Designing an antibody Fv against a DUF5069 protein

An arginine stands on a helix of the target, a bacterial DUF5069 domain-containing protein, with other arginines beside it. Elsewhere the same site offers glutamates and tyrosines. What should an antibody set against so mixed a surface?

Target sequence: MFVSPYEKVGGLVWFPRMLRKIRLRAEGRLPEEYHAYMGLGFDRRCLRFLRIEHEALVARVLAGGSDDEILEWACTHGHRPSETEILVWNEYMIKRGWRDTDAPASEFPEYKEQYGLGHRSDILTFFDFYEVDEGRRP

Starting Fv: VH: QVQLQQSGPRLVRPSQTLSLTCAISGDSVSNSGSLWNWIRQSPSRGLEWLGYTRLRRRVLNDYAVSVKSRITVNPDTSRNQFTLQLNSVTPEDTALYYCARTKGEAGLDYWGQGTLVTVSS VL: QSALTQPASVSGSPGQSITISCTGTSSDGGGIHSVSWYQQHPDKAPKVLLYYVSKRQSGVSSRFSGSKSGNTASLTISGLQAEDQADYHCSSLNDFLRLVFGGGTKLTVL

Every structure and binding change here is computed by a model, and none is measured. Binder residues carry H: for the heavy chain or L: for the light, numbered sequentially along each chain, and target residues have no prefix. Each step mutates the parent sequence, the best design so far.

Step 1. Take L:Asp28→Thr + L:Asp95→Glu. L:Asp28 grazes Arg44 and Arg48, while L:Asp95 rests on Gly41 and hydrogen-bonds to its backbone. Which is predicted to bind more tightly, variant or parent? Result: the parent sequence, which stays. The threonine makes no steady contact, and the glutamate only brushes Arg45. The lost hold on Gly41 may contribute.

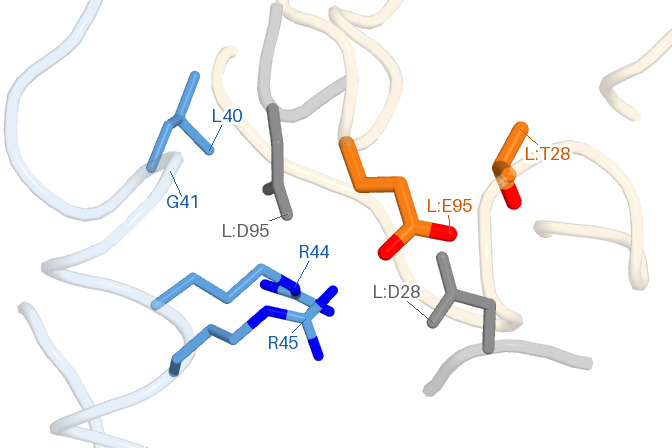
L:Asp28→Thr + L:Asp95→Glu, with old side chains gray, new ones orange, and target Leu40, Gly41, Arg44 and Arg45 blue. Each close-up shows one of several predicted models, with close polar atoms joined by dashes; only those that persist from model to model count as bonds in the text.

Step 2. In L:His33→Glu + L:Asn94→Thr, the histidine bonds to the Met38 backbone and lies against Gly39, Leu40 and His54, and the asparagine skims Leu40. Does the pair cost us any binding? Result: no, predicted binding improves, and this becomes the parent sequence. L:Glu33 forms salt bridges with Arg44 and Arg48, L:Thr94 grazes Arg44, and the L:Leu93 backbone bonds to Arg44. Meeting the arginines with an acid is the likely benefit, though neither mutation is tested alone.

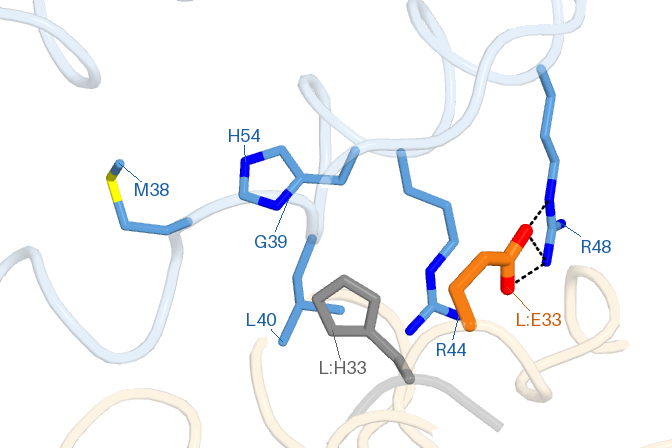
L:His33→Glu with target Met38, Leu40, Arg44, Arg48 and His54.

Step 3. Consider H:Arg58→Trp + L:Leu97→Phe. The arginine bonds to the Gln114 backbone and leans on Tyr115, and the leucine sits against Ala36 and Tyr37. Is complex formation favoured or disfavoured? Result: disfavoured in the model, so the parent stays. Both aromatics keep those contacts and the tryptophan adds packing, but L:Asp95 loses its bond to Gly41. Extra bulk may disturb the fit nearby.

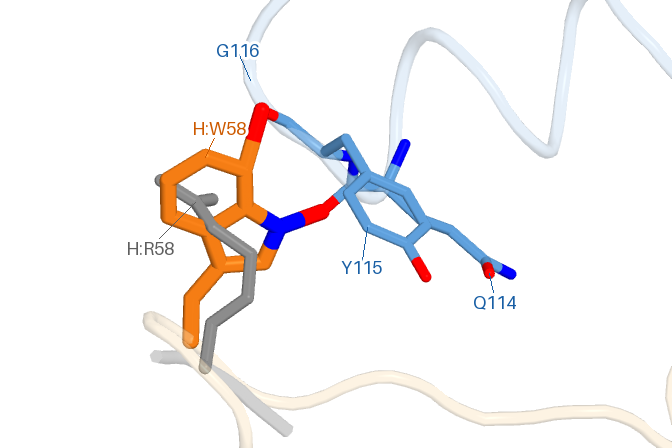
H:Arg58→Trp with target Gln114, Tyr115 and Gly116.

Step 4. H:Arg57→Lys + L:Phe96→Arg replaces an arginine paired with Asp133 and a phenylalanine resting on Pro104 and Phe126. Which should bind more tightly, variant or parent? Result: the variant, by prediction, and it becomes the parent sequence. H:Lys57 has no steady contact, but L:Arg96 lies along Pro104 and Tyr111 and bridges to Glu107. The L:Asp28 backbone also gains a bond to Arg48. Arginine's combination of a long stem and a charged tip plausibly outweighs the lost Asp133 pairing.

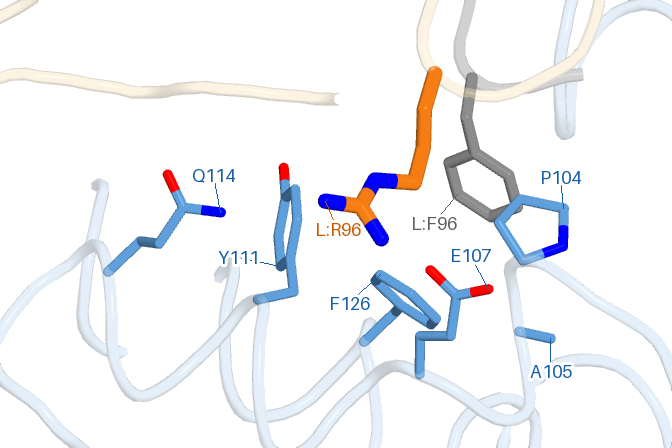
L:Phe96→Arg with target Pro104, Glu107, Tyr111 and Phe126.

Step 5. Now take H:Arg56→Gln + L:Asp95→Glu. The arginine bridges to Glu33 and Asp133 and bonds to Tyr34. In this parent, the aspartate bridges to Arg44 and Arg45 and touches Pro104. Is there a cost? Result: yes, modelled binding falls, and the pair is dropped. H:Gln56 keeps only packing against Glu33, while L:Glu95 holds Arg45 but releases Arg44. Lost polar contacts on either chain could be responsible.

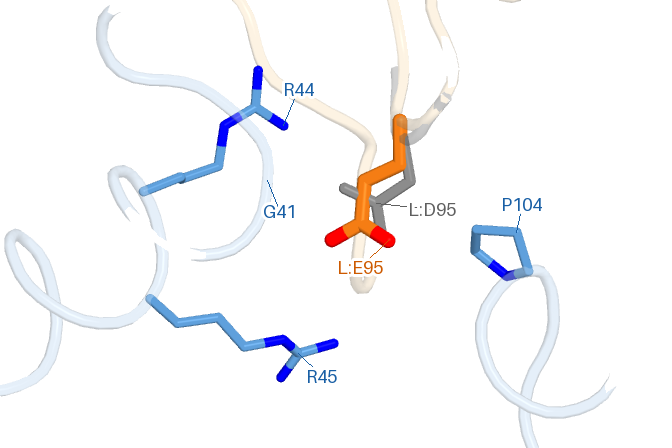
L:Asp95→Glu with target Gly41, Arg44, Arg45 and Pro104.

Step 6. In L:Gly31→Asp + L:Tyr52→Val, the glycine just reaches Arg48 and the tyrosine bonds to the Met38 backbone. Do these mutations favour the complex or disfavour it? Result: they are predicted to disfavour it, and the parent stays. The aspartate merely grazes Arg44, the valine finds no steady partner, and L:Asp28 loses its bridge to Arg45. The added acid may unsettle a loop that is already well placed.

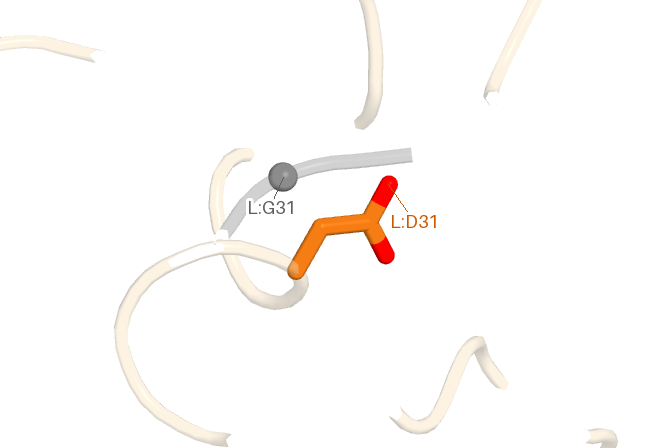
L:Gly31→Asp, with the old binder laid onto the new pose and no target residue near enough to draw.

Step 7. Consider H:Gly33→Tyr + H:Asn61→Gln. The glycine lightly touches Glu32 and Glu33, and the asparagine's backbone bonds to Gln114. Which binds more tightly in the model? Result: the parent sequence, by a wide margin, so it stays. The tyrosine presses against those glutamates and H:Gln61 keeps the backbone bond, but the links from H:Ser32 to Glu33, H:Arg54 to Tyr37 and H:Lys103 to Glu32 disappear. The ring probably crowds out its neighbours' polar contacts.

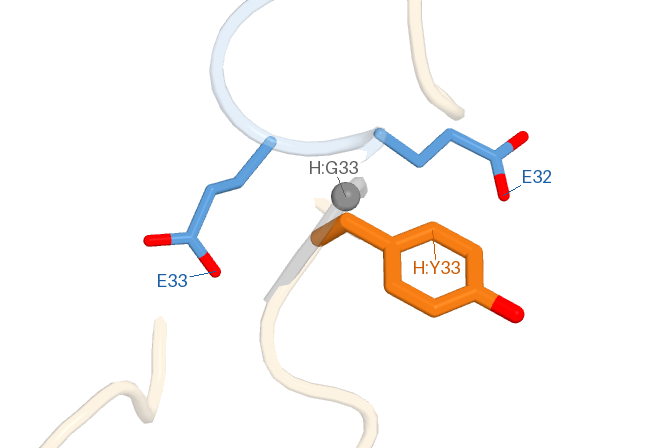
H:Gly33→Tyr with target Glu32 and Glu33.

Step 8. L:Gly31→Glu + L:Tyr52→Glu returns to the glycine beside Arg48 and the tyrosine bonded to Met38. Does it cost us anything? Result: yes, a great deal of predicted binding, and neither mutation is kept. Neither glutamate engages the target steadily, and L:Asp28 and L:Asp95 lose their bridges to Arg45. Repulsion among the binder's own acids may be displacing the useful ones.

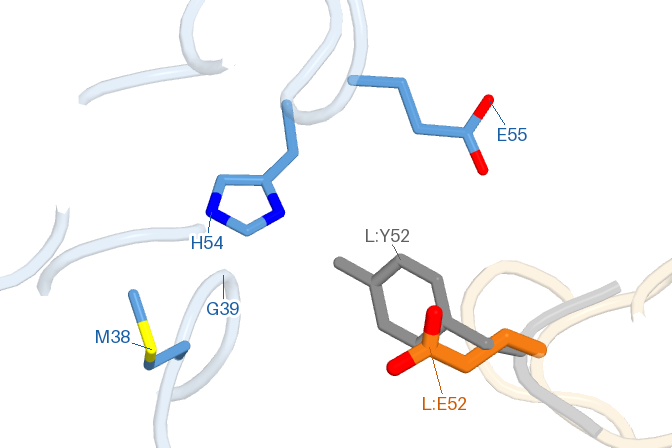
L:Tyr52→Glu with target Met38, Gly39, His54 and Glu55.

Step 9. In L:Gly29→Asn + L:Arg98→Gly, the glycine skims Arg44 and Arg45, and the arginine pairs with Glu107. Is complex formation favoured or disfavoured? Result: disfavoured, as computed, and the parent stays. L:Asn29 only brushes Arg44, and L:Gly98 has no side chain to reach Glu107. Losing that salt bridge is a likely cause, although the L:Asp28 bond to Arg48 also goes.

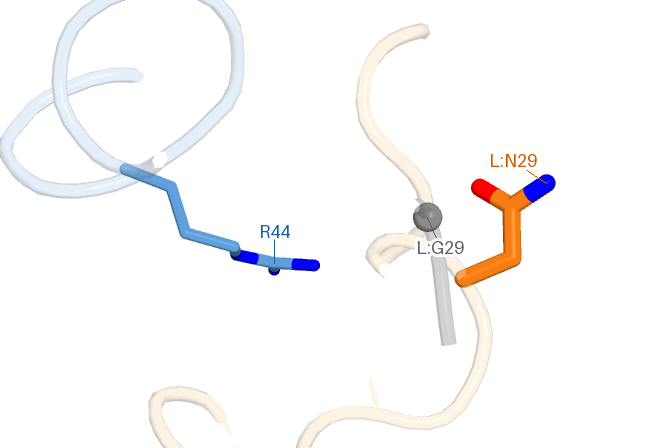
L:Gly29→Asn with target Arg44.

Step 10. Take H:Arg58→Ile + H:Lys103→Glu. The arginine lies on Tyr115 and bonds to its backbone, while the lysine bridges to Glu32. Is variant or parent expected to hold tighter? Result: the parent sequence, which carries on. The isoleucine keeps the packing without the bond, and H:Glu103 puts a negative charge beside Glu32. Turning attraction into repulsion is the simplest reading.

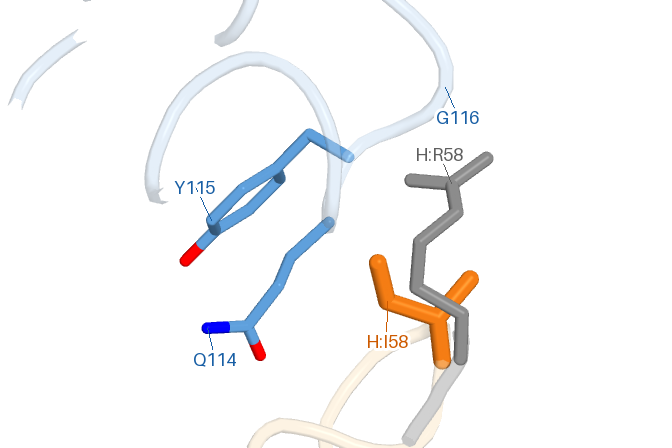
H:Arg58→Ile with target Gln114, Tyr115 and Gly116.

Step 11. H:Val59→Ile + H:Gly104→Arg changes a valine that grazes Gln114 and a glycine that grazes His35 and Ala36. Do we lose any binding? Result: yes, in the prediction, so the parent stays. The isoleucine makes no steady contact, and the arginine settles against His35 and Ala36. The bonds from L:Asp28 to Arg48 and L:Tyr52 to Met38 vanish, perhaps because the larger side chain nudges the light chain.

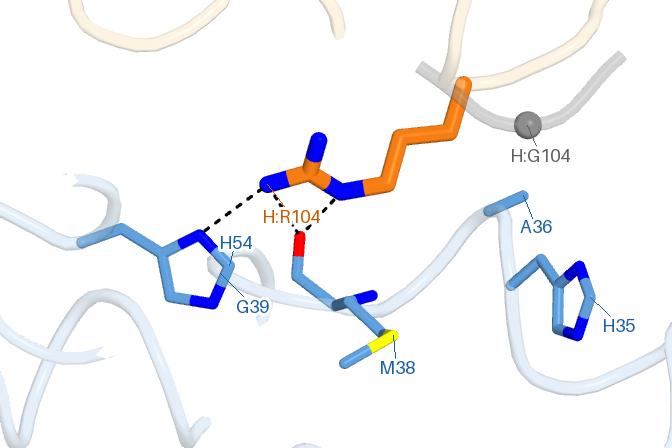
H:Gly104→Arg, with the old binder laid onto the new pose, beside target His35, Ala36 and Met38.

Step 12. In H:Arg58→Asn + L:Ser54→Tyr, the arginine again starts on Tyr115, and the serine just reaches Glu55. Is the complex favoured or disfavoured? Result: neither, as predicted binding is about the same, and the parent stays. H:Asn58 nestles against Gln114 and Tyr115, H:Arg56 gains packing on Tyr115, and L:Tyr54 remains peripheral. This suggests that H:58 can do without a positive charge.

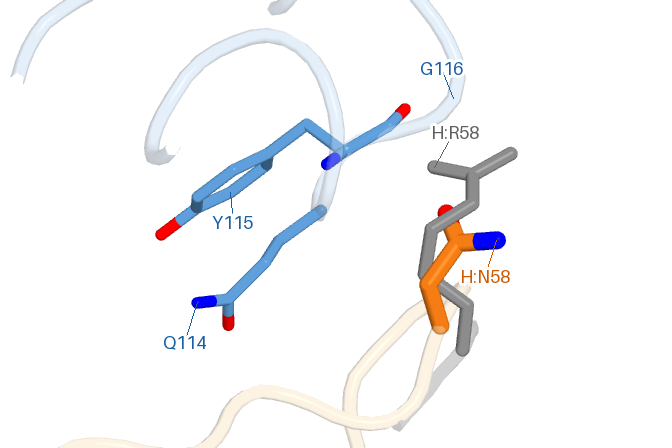
H:Arg58→Asn with target Gln114, Tyr115 and Gly116.

Step 13. Consider H:Gly104→Trp + L:Asp95→Phe. The glycine skims His35 and Ala36, and the aspartate pairs with Arg44 and Arg45 beside Pro104. Which sequence has the tighter modelled binding? Result: the parent, which is kept. The pose shifts, with the tryptophan against Glu32, Glu33 and Ala36, and the phenylalanine against Pro104, Tyr111 and Phe126, its backbone bonded to Tyr37. The new packing apparently fails to repay the lost salt bridges and the rearrangement.

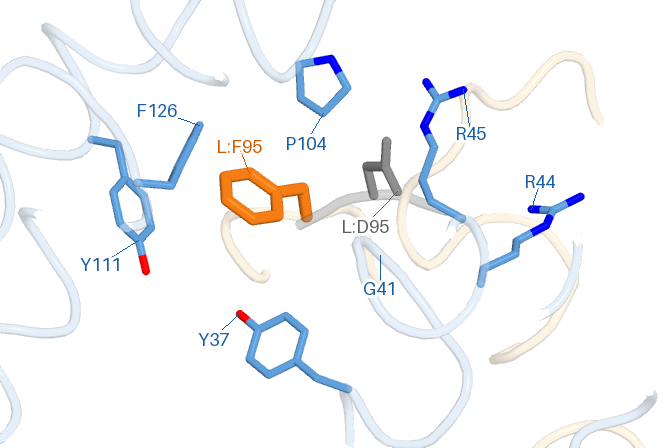
L:Asp95→Phe with target Tyr37, Arg44, Arg45, Pro104, Tyr111 and Phe126.

Step 14. H:Arg56→Tyr + L:Tyr52→Ile replaces the arginine that engages Glu33, Tyr34 and Asp133 and the tyrosine bonded to Met38. Does it cost us binding? Result: no, computed binding roughly holds, and the parent stays. H:Tyr56 gives up the salt bridges but still lies on Glu33 and bonds to Tyr34. L:Ile52 has no steady partner, while L:Arg96 gains a bond to the Pro104 backbone. The lost contacts may be dispensable, or offset by that gain.

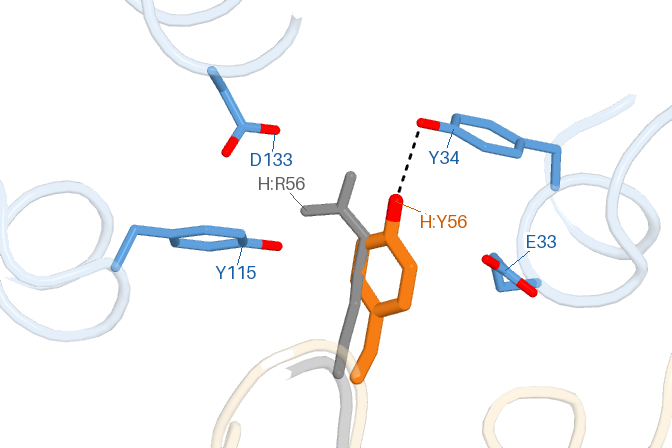
H:Arg56→Tyr with target Glu33, Tyr34, Tyr115 and Asp133.

Step 15. In H:Ser32→Lys + L:Leu97→Arg, the serine bonds to Glu33 and the leucine rests on Ala36 and Tyr37. Is complex formation favoured or disfavoured? Result: disfavoured by prediction, and the parent stays. The lysine only brushes Glu33, the arginine keeps the leucine's partners, and H:Lys103 loses its bridge to Glu32. A long side chain may fit poorly at H:32, or a charge may be unwelcome at L:97.

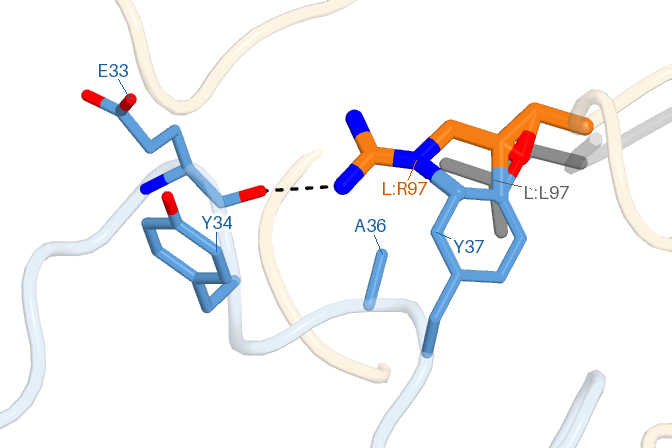
L:Leu97→Arg with target Glu33, Tyr34, Ala36 and Tyr37.

The best design is that of step 4, carrying H:Arg57→Lys + L:His33→Glu + L:Asn94→Thr + L:Phe96→Arg. It is predicted to bind far better than the start, with moderate confidence in the modelled interface.

Final Fv: VH: QVQLQQSGPRLVRPSQTLSLTCAISGDSVSNSGSLWNWIRQSPSRGLEWLGYTRLRKRVLNDYAVSVKSRITVNPDTSRNQFTLQLNSVTPEDTALYYCARTKGEAGLDYWGQGTLVTVSS VL: QSALTQPASVSGSPGQSITISCTGTSSDGGGIESVSWYQQHPDKAPKVLLYYVSKRQSGVSSRFSGSKSGNTASLTISGLQAEDQADYHCSSLTDRLRLVFGGGTKLTVL

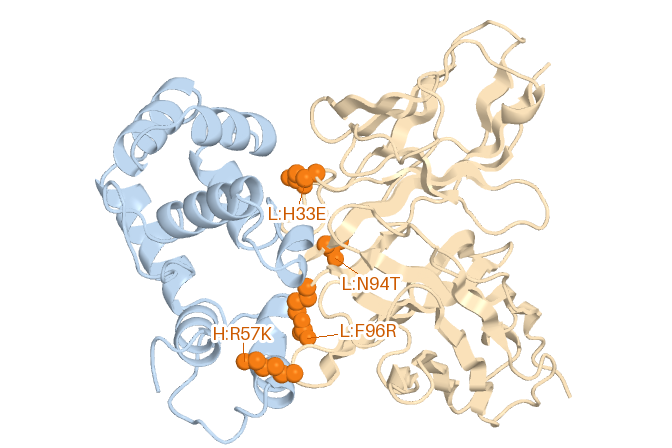
The final complex, target pale blue and binder pale orange, with side chains that differ from the start as orange spheres.

So what does this target want? The mutations come in pairs, so each position's role is an inference, but the predictions favour charges placed directly opposite a partner. Acids at L:28, L:33 and L:95 meet the patch of Arg44, Arg45 and Arg48. Arginines at L:96 and L:98 meet Glu107, and lysine at H:103 meets Glu32.

Around these, the predictions favour a small hydrogen-bonding residue at H:32, leucine at L:97 against Ala36 and Tyr37, and a side chain at H:56, arginine or tyrosine, that can lie on Glu33 and bond to Tyr34. H:58 and L:52 appear to allow some variation. The predictions argue against bulk at H:Gly33 or H:Gly104, an extra acid at L:Gly31, and anything larger than aspartate at L:95. On this surface, added packing seems a poor trade when it displaces established polar contacts.